Nanobody mutations against a gammaproteobacterial antitoxin

The target is an antitoxin from Gammaproteobacteria, or possibly one domain of it. Its site is largely helical, with neighbouring loops and strands, and mixes hydrophobic side chains with acidic ones.

Target sequence: MLTLGAREAKNEFGRMLDAAQRENVLIEKKGRPVAVVLSIEEYQLLENAHDKLWEMLAKTSEIEGLISDKESEDFLKSLRNAKD

The binder is a nanobody whose starting sequence is: DVQLVESGGGLVQAGGSLRVSCAASGRDIIIIKMGWFRQAPGKEREFVAAIKWLSGSTYYADSVKGRFTISRDSAKNTVYLQMNSLKPEDTAVYYCAAAVTKLDLESKKLLPKIYWGQGTQVTVSS

Backbone model:
């Protein structure tokens, strides 16, 4: 994940968009994260991951957050690898 | 952490209308989809409606098409369900669900998660 200041993102907007095609871009303001820039492809991958999780959870009676951070990371990683 | 707060449930006569809402709270999150499920006594939980956050595309169970409308207010991270022409069979606990990707600031990773609200009771009397 690439980190840019808000002023850098504004002044180099086109290069920020190009960088977002290769990796997610975190925007900071005074050292504080304020936004993230994703490619459309990355957003679609997140939608696909969530559609699969949604389908699984529609068939359970659990009401709270269902997977650990590690399980969530591994799930997303598996979807990236399968897409290859 | 992300919290979902439903509101707007209650008692209404058949043929009436009711609007429920659900607000997602939390920092460093990307909302991907929000929606509603319901569970009547003695029945399994069933899908009601969902809306994709970016596109605004909506999805409905056949049992509610034409009567229920899902919508969103992106500025408030809030989803709404407008329920018209209510029937006694619509009586249930309505649960908000949200597909949310968390940004973990320490690891700088995106973590897809599903969250559920506590539910709001909707009762439709004959």
């Amino acid at each position: 994940m690439l980190t840019l200041g808000a002023r850098e993102a504004k002044n180099e907007f086109g290069r920020m968009l190009d960088a977002a095609q290769r990796e997610n871009v975190l925007i900071e303001k005074k050292g504080r994260p304020v936004a993230v820039v994703l490619s459309i492809e990355e957003y679609q991958l997140l939608e696909n991951a969530h559609d699969k999780l949604w389908e699984m959870l529609a068939k359970t009676s659990e009401i709270e957050g269902l997977i650990s951070d590690k399980e969530s990371e591994d799930f997303l990683k598996s979807l990236r690898n399968a897409k290859d | 952490d992300v919290q979902l707060v439903e509101s707007g449930g209650g008692l209404v006569q058949a043929g009436g209308s009711l609007r429920v809402s659900c607000a997602a709270s939390g920092r460093d999150i990307i909302i991907i989809k929000m929606g509603w499920f319901r569970q009547a006594p003695g029945k399994e939980r069933e899908f009601v409606a969902a809306i994709k956050w970016l596109s605004g595309s909506t999805y409905y169970a056949d049992s509610v098409k034409g009567r229920f409308t899902i919508s969103r207010d992106s500025a408030k991270n809030t989803v709404y369900l407008q329920m018209n022409s209510l029937k006694p069979e619509d009586t249930a606990v309505y649960y908000c669900a949200a597909a949310v990707t968390k940004l973990d600031l320490e690891s700088k990773k995106l973590l897809p998660k599903i969250y559920w609200g506590q539910g709001t009771q909707v009762t439709v009397s004959s």

Numbering is sequential along each chain, and residues belong to the binder unless marked as the target's. All structures and effects on binding here come from computation rather than experiment.

1. Problem: In CDR1, I32 touches target Y43, E47 and H50; in CDR3, L111 touches target D69, S72 and E73. Is I32L/L111I predicted to make the binder stickier? Solution: No, less sticky. L32 trades target E47 for L46, while I111 keeps only target D69. Both mutations merely move a branch point, so side-chain shape probably matters at one or both positions.

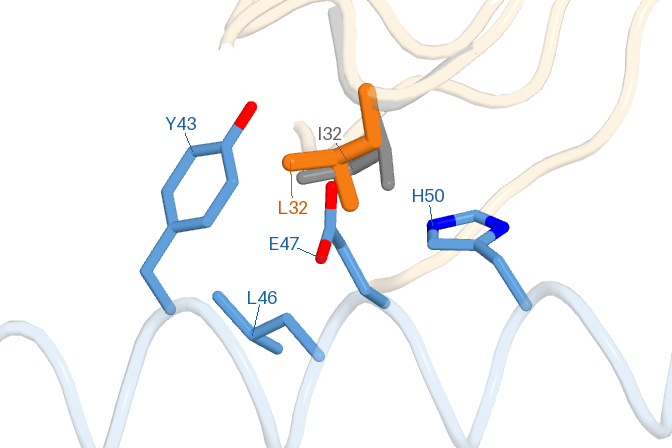
I32L beside target Y43, L46, E47 and H50, with the old side chain gray, the new one orange and target residues blue. Only one of the repeated predictions is pictured each time, with dashes for its possible hydrogen bonds; the description keeps to bonds found in a majority of the models.

2. Problem: In CDR3, D104 lies near the like-charged target D69, L105 rests on target P33, and L110 only grazes the target. In your opinion, does D104F/L105D/L110I push predicted affinity up or down? Solution: Down. F104 meets target D69 and I110 reaches target M1 and V36, but K108 loses target M1 and T3. Placing charged D105 against the target's nonpolar P33 may also be costly.

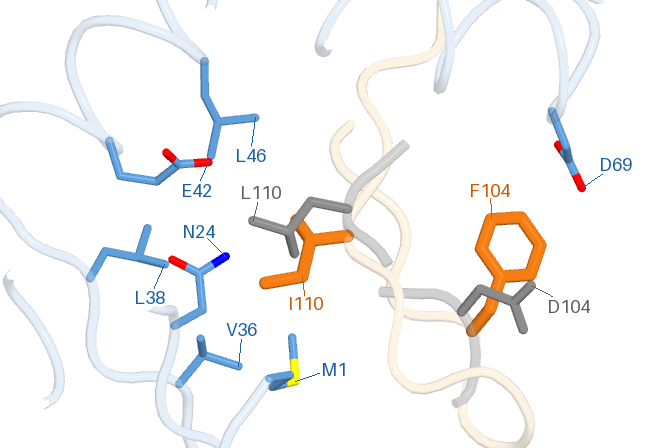
L110I and D104F with target M1, V36, L38 and D69.

3. Problem: I32 touches target Y43, E47 and H50. In CDR3, A99 sits against target H50 and W54, and I114 against target L53 and L57. Where does I32F/A99S/I114V land in predicted binding relative to the running best? Solution: Above it, and it becomes the running best. F32 adds target L46, S99 adds a hydrogen bond to target H50, and V114 keeps both leucines. Broader packing and the new bond plausibly help, though no mutation is tested alone.

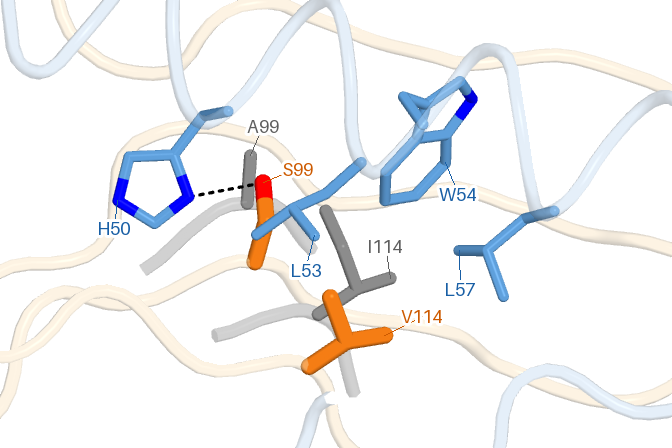
I114V and A99S with target H50, L53, W54 and L57.

4. Problem: F32 covers target Y43, L46, E47 and H50, and V114 touches target L53 and L57. In CDR3, K113 forms a salt bridge with target D69 and a hydrogen bond to the backbone of target I67. Would you expect F32L/K113A/V114I to loosen the binder's hold? Solution: Yes, the predicted hold loosens greatly. A113 makes neither polar link and L32 loses target E47, while I114 retains both leucines. Losing the lysine's anchoring is a likely contributor.

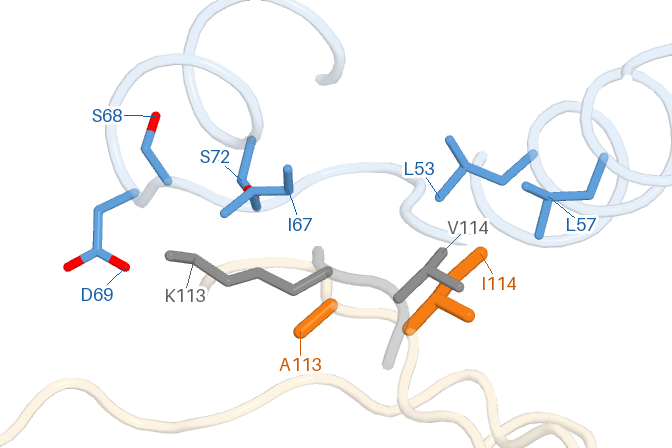
V114I and K113A with target L53, L57, I67 and D69.

5. Problem: In CDR3, A98 brushes target W54, S99 hydrogen-bonds to target H50, and K109 pairs with target E73. Does A98N/S99D/K109S make the modelled binder stickier? Solution: No, less sticky. N98 finds no stable partner, D99 keeps the serine's contacts, and S109 gives up the salt bridge. Although K102 gains a bridge to target D69, making the loop more negative probably suits this acidic surface poorly.

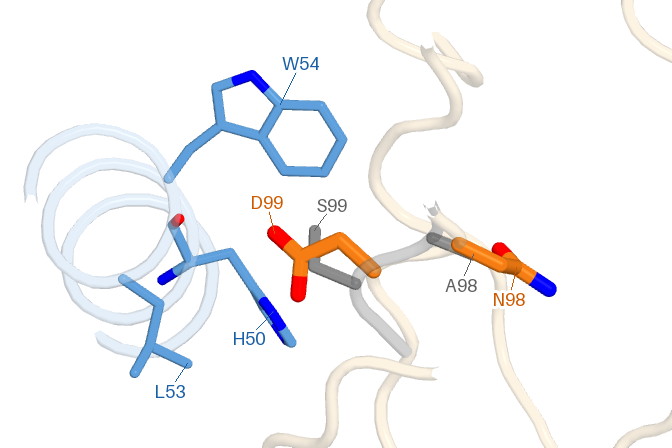
S99D and A98N with target H50, L53 and W54.

6. Problem: In CDR3, A97 touches target W54, and K108 lies against target M1 and L26. Which way do you think A97R/K108R pushes computed affinity? Solution: Neither direction, it seems, so the running best stays. R97 hydrogen-bonds to the backbone of target W54, and R108 bridges to target E28. However, framework F37 and W116 lose target L57, so polar gains may be offset by lost packing.

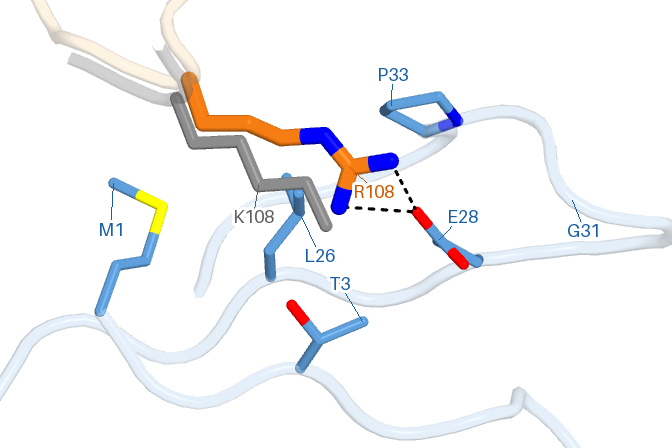
K108R with target M1, L26 and E28.

7. Problem: S99 bonds to target H50, and K113 to target I67 and D69. P112, in CDR3, touches target H50 and L76 and bonds through its backbone to target S72. Where does S99Q/P112H/K113E land against the running best? Solution: Far below it in predicted binding. No reliable bound arrangement emerges, so contacts cannot explain the result. Repulsion between E113 and target D69 is one possibility, and crowding near target H50 another.

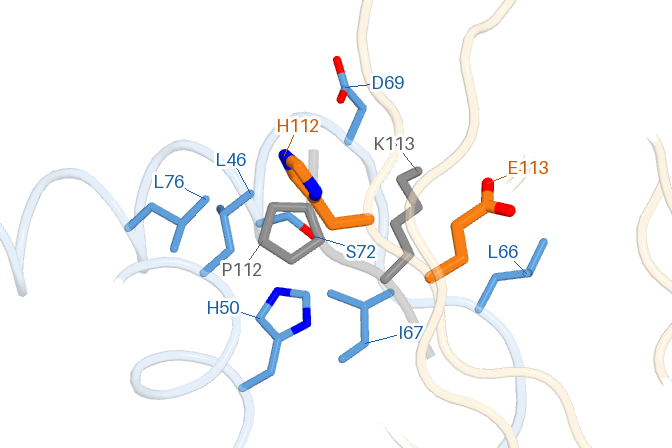
P112H and K113E with target H50, D69, S72 and L76.

8. Problem: S99 sits against target H50 and W54, while K113 holds target I67 and D69. Would you expect S99D/K113Y to loosen the hold? Solution: Yes, it is predicted to loosen. D99 gains a hydrogen bond to target W54 but lies near the negative target D51. Y113 offers target D69 a hydrogen bond in place of a salt bridge. Both mutations plausibly worsen the charge match.

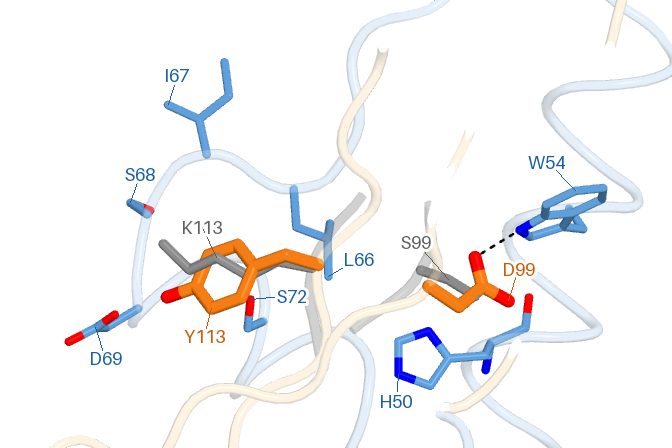
K113Y and S99D with target H50, W54, I67 and D69.

9. Problem: L110 touches target M1, and P112 contacts target H50, S72 and L76. Does L110G/P112G make the binder stickier in the prediction? Solution: No, about equally sticky, and the running best stays. The glycines hardly reach the target, but the binder shifts, bringing I30 onto target V36 and framework E44 and R45 to target S61 and L57, respectively. These contacts may compensate for the missing side chains.

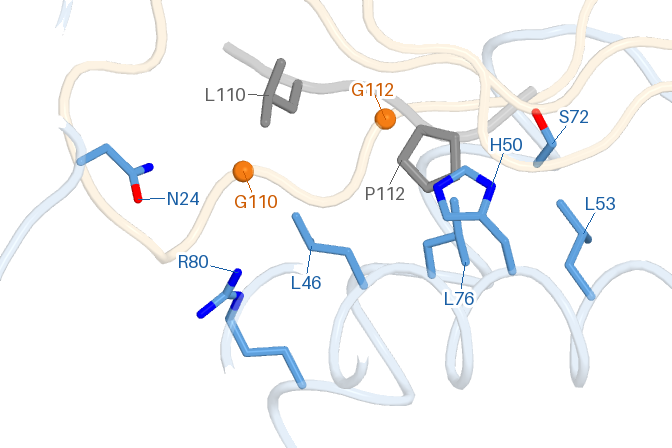
P112G and L110G with target L46, H50, S72 and L76.

10. Problem: D28 in CDR1 has no steady partner on the target, and L54 in CDR2 rests on target Y43. Would you say D28Y/L54N moves predicted affinity up or down? Solution: Up, and this mutant becomes the running best. Y28 settles against target P33, while N54 only skims target Y43. Aromatic rings pack well against proline, which may explain the gain, although either mutation could contribute.

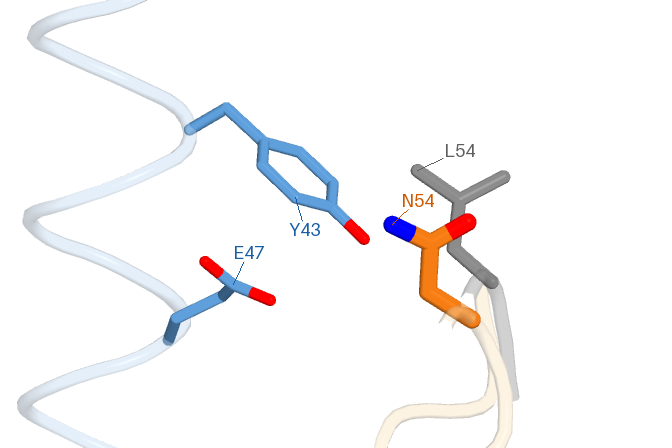
L54N with target Y43 and E47.

11. Problem: Y28 lies against target P33, and G35, at the end of CDR1, grazes target W54. Where does Y28V/G35P stand relative to the running best? Solution: Far below it in computed binding. V28 loses target P33. P35 reaches target W54, but A50 loses that same residue, and F37 loses target L57 and A58. Valine seems too short, and proline may distort the neighbouring binding surface.

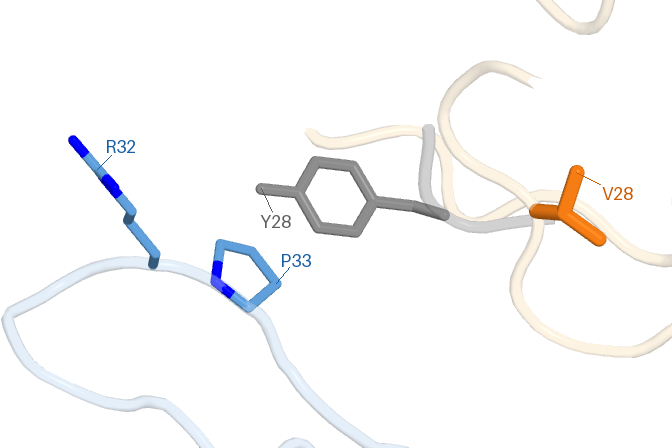
Y28V with target R32 and P33.

12. Problem: In CDR3, T101 touches target L46 and hydrogen-bonds to target H50, while L105 leans on target P33. Should T101Y/L105V loosen the binder's hold? Solution: Yes, the modelled hold is much looser. Y101 keeps target L46 but lacks the hydrogen bond, and V105 scarcely reaches target P33, which L103 now contacts. Tyrosine probably carries its hydroxyl too far out to replace threonine's, though the shorter valine may share the blame.

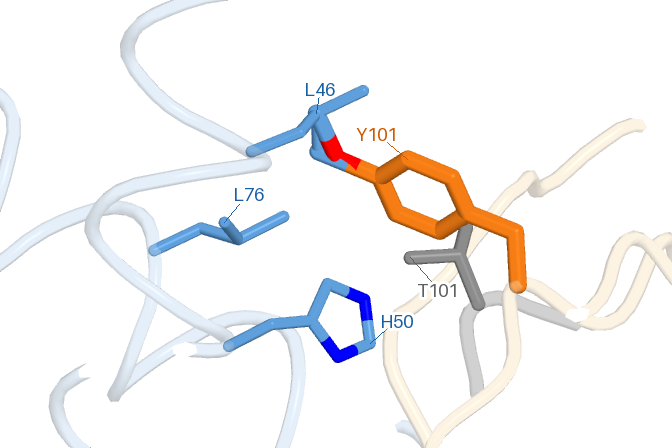
T101Y with target L46, H50 and L76.

13. Problem: K33 in CDR1 forms a salt bridge with target D51 and touches target W54, while D104 sits near target D69. Is K33I/D104N predicted to make the binder stickier? Solution: Yes, stickier, and it becomes the running best. I33 fits against target H50 and W54, and N104 hydrogen-bonds to target D69. Hydrophobic packing and relief of charge repulsion together appear to outweigh the lost bridge.

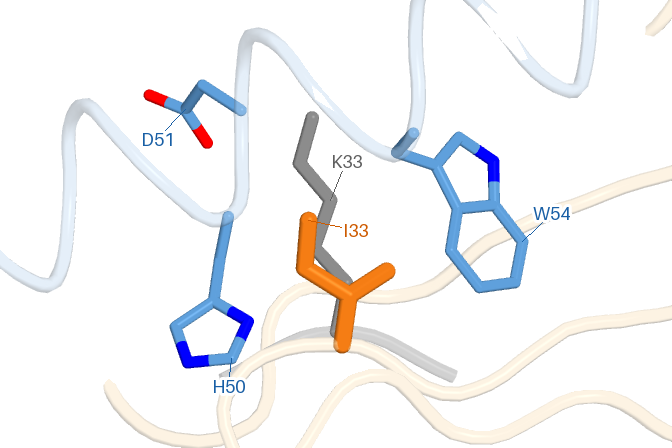
K33I with target H50, D51 and W54.

14. Problem: A97 touches target W54, and N104 bonds to target D69. In your view, does A97R/N104K send predicted affinity up or down? Solution: Down. R97 bonds to the backbone of target W54 and K104 bridges to target D69, yet F37 loses target L57, and R45 loses target T60 and S61. Disturbed framework contacts may matter, but A97R also appears in the neutral mutant 6, so it cannot simply take the blame.

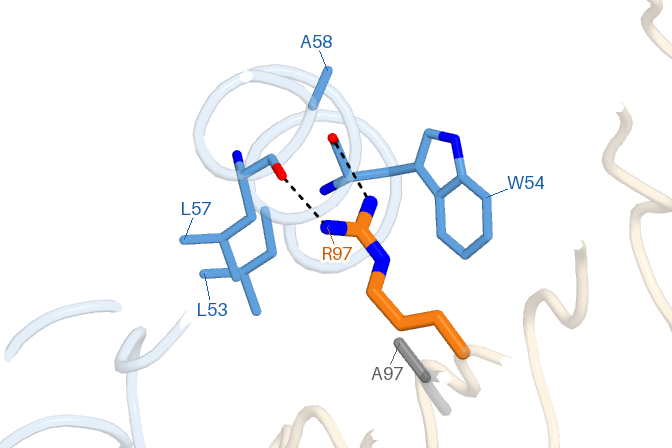
A97R with target L53, W54, L57 and A58.

15. Problem: N104 bonds to target D69, and L110 touches target M1 and N24. Where does N104R/L110Y land in predicted binding relative to the running best? Solution: Below it. R104 forms a salt bridge with target D69, and Y110 adds target V36 and L38. These added contacts do not explain the decline.

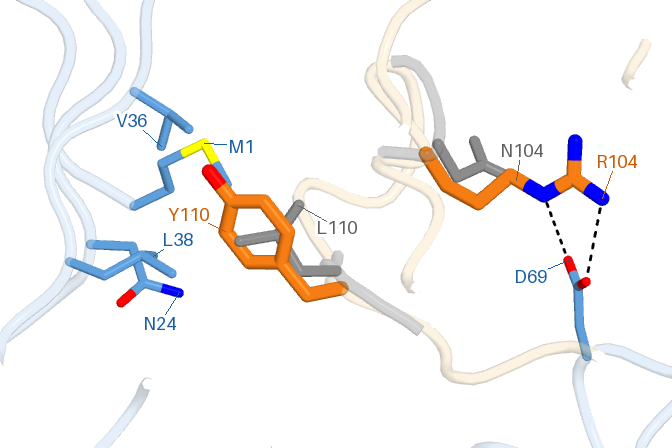
L110Y and N104R with target M1, N24, V36, L38 and D69.

16. Problem: Y28 rests on target P33, and V100 in CDR3 brushes target H50. Would you expect Y28V/V100G to loosen the hold? Solution: Yes, the computed hold loosens. V28 again loses target P33. G100 remains marginal to target H50, and I33 slips off that histidine. The missing aromatic contact and a more flexible CDR3 could both contribute.

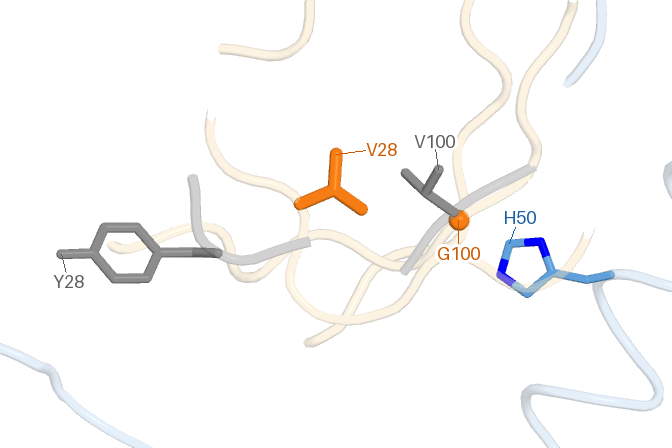
Y28V and V100G with target H50, the old binder laid onto the new pose.

17. Problem: M34 and G35 in CDR1 both lie just at the edge of contact with target W54. Does M34R/G35V make the modelled binder stickier? Solution: No, less sticky. V35 meets target W54, while R34 has no steady target partner. The contacts offer little explanation, but residue 34 usually points into a nanobody's core, where a charge could strain the fold.

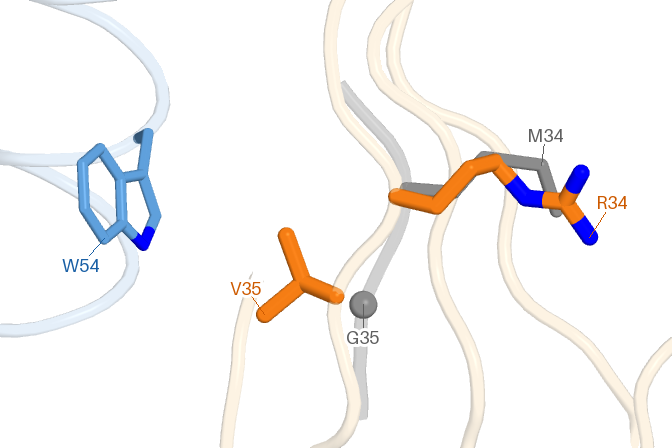
G35V and M34R with target W54.

The best design overall is mutant 13, which carries forward the mutations of mutants 3 and 10 to give D28Y/I32F/K33I/L54N/A99S/D104N/I114V. It is predicted to bind far better than the starting design, and its interface is modelled with confidence.

Final sequence: DVQLVESGGGLVQAGGSLRVSCAASGRYIIIFIMGWFRQAPGKEREFVAAIKWNSGSTYYADSVKGRFTISRDSAKNTVYLQMNSLKPEDTAVYYCAASVTKLNLESKKLLPKVYWGQGTQVTVSS

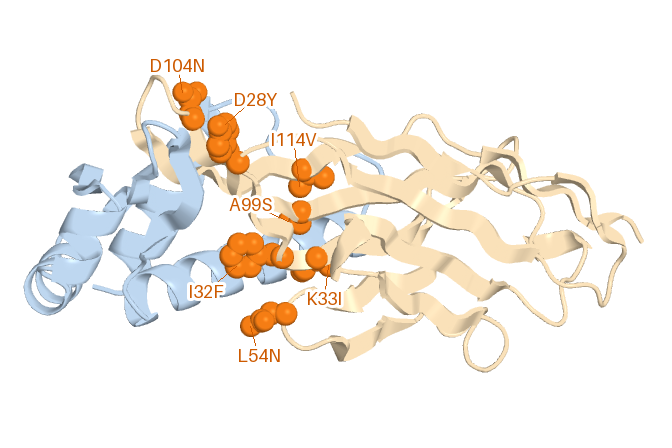
The final complex, with the target pale blue, the binder pale orange and side chains that differ from the start as orange spheres.

Against this target, the predictions favor hydrophobic cover along the helix running from target Y43 to A58. Aromatic F32 spans target Y43 to H50; I33, F37, F47, A50 and A97 surround target W54; and V114 and W116 meet target L57. Small hydroxyl-bearing side chains, S99 and T101, supply hydrogen bonds to target H50, and in the final model N54 bonds to target Y43. Away from that helix, aromatic Y28 and aliphatic L105 cover target P33.

Along the target's acidic stretch, the favored pattern is K113 facing target D69 and K109 facing target E73, with L111 packed alongside and neutral N104 supplying a hydrogen bond. Extra positive charge is not automatically useful, since mutants carrying K104 or R104 lose predicted affinity despite a new salt bridge.

Because the mutations come in groups, advice on any one position is an inference. The predictions argue against replacing K113, putting aspartate at 99, enlarging G35 or T101, introducing a charge at 34, and shortening Y28, F32 or L105.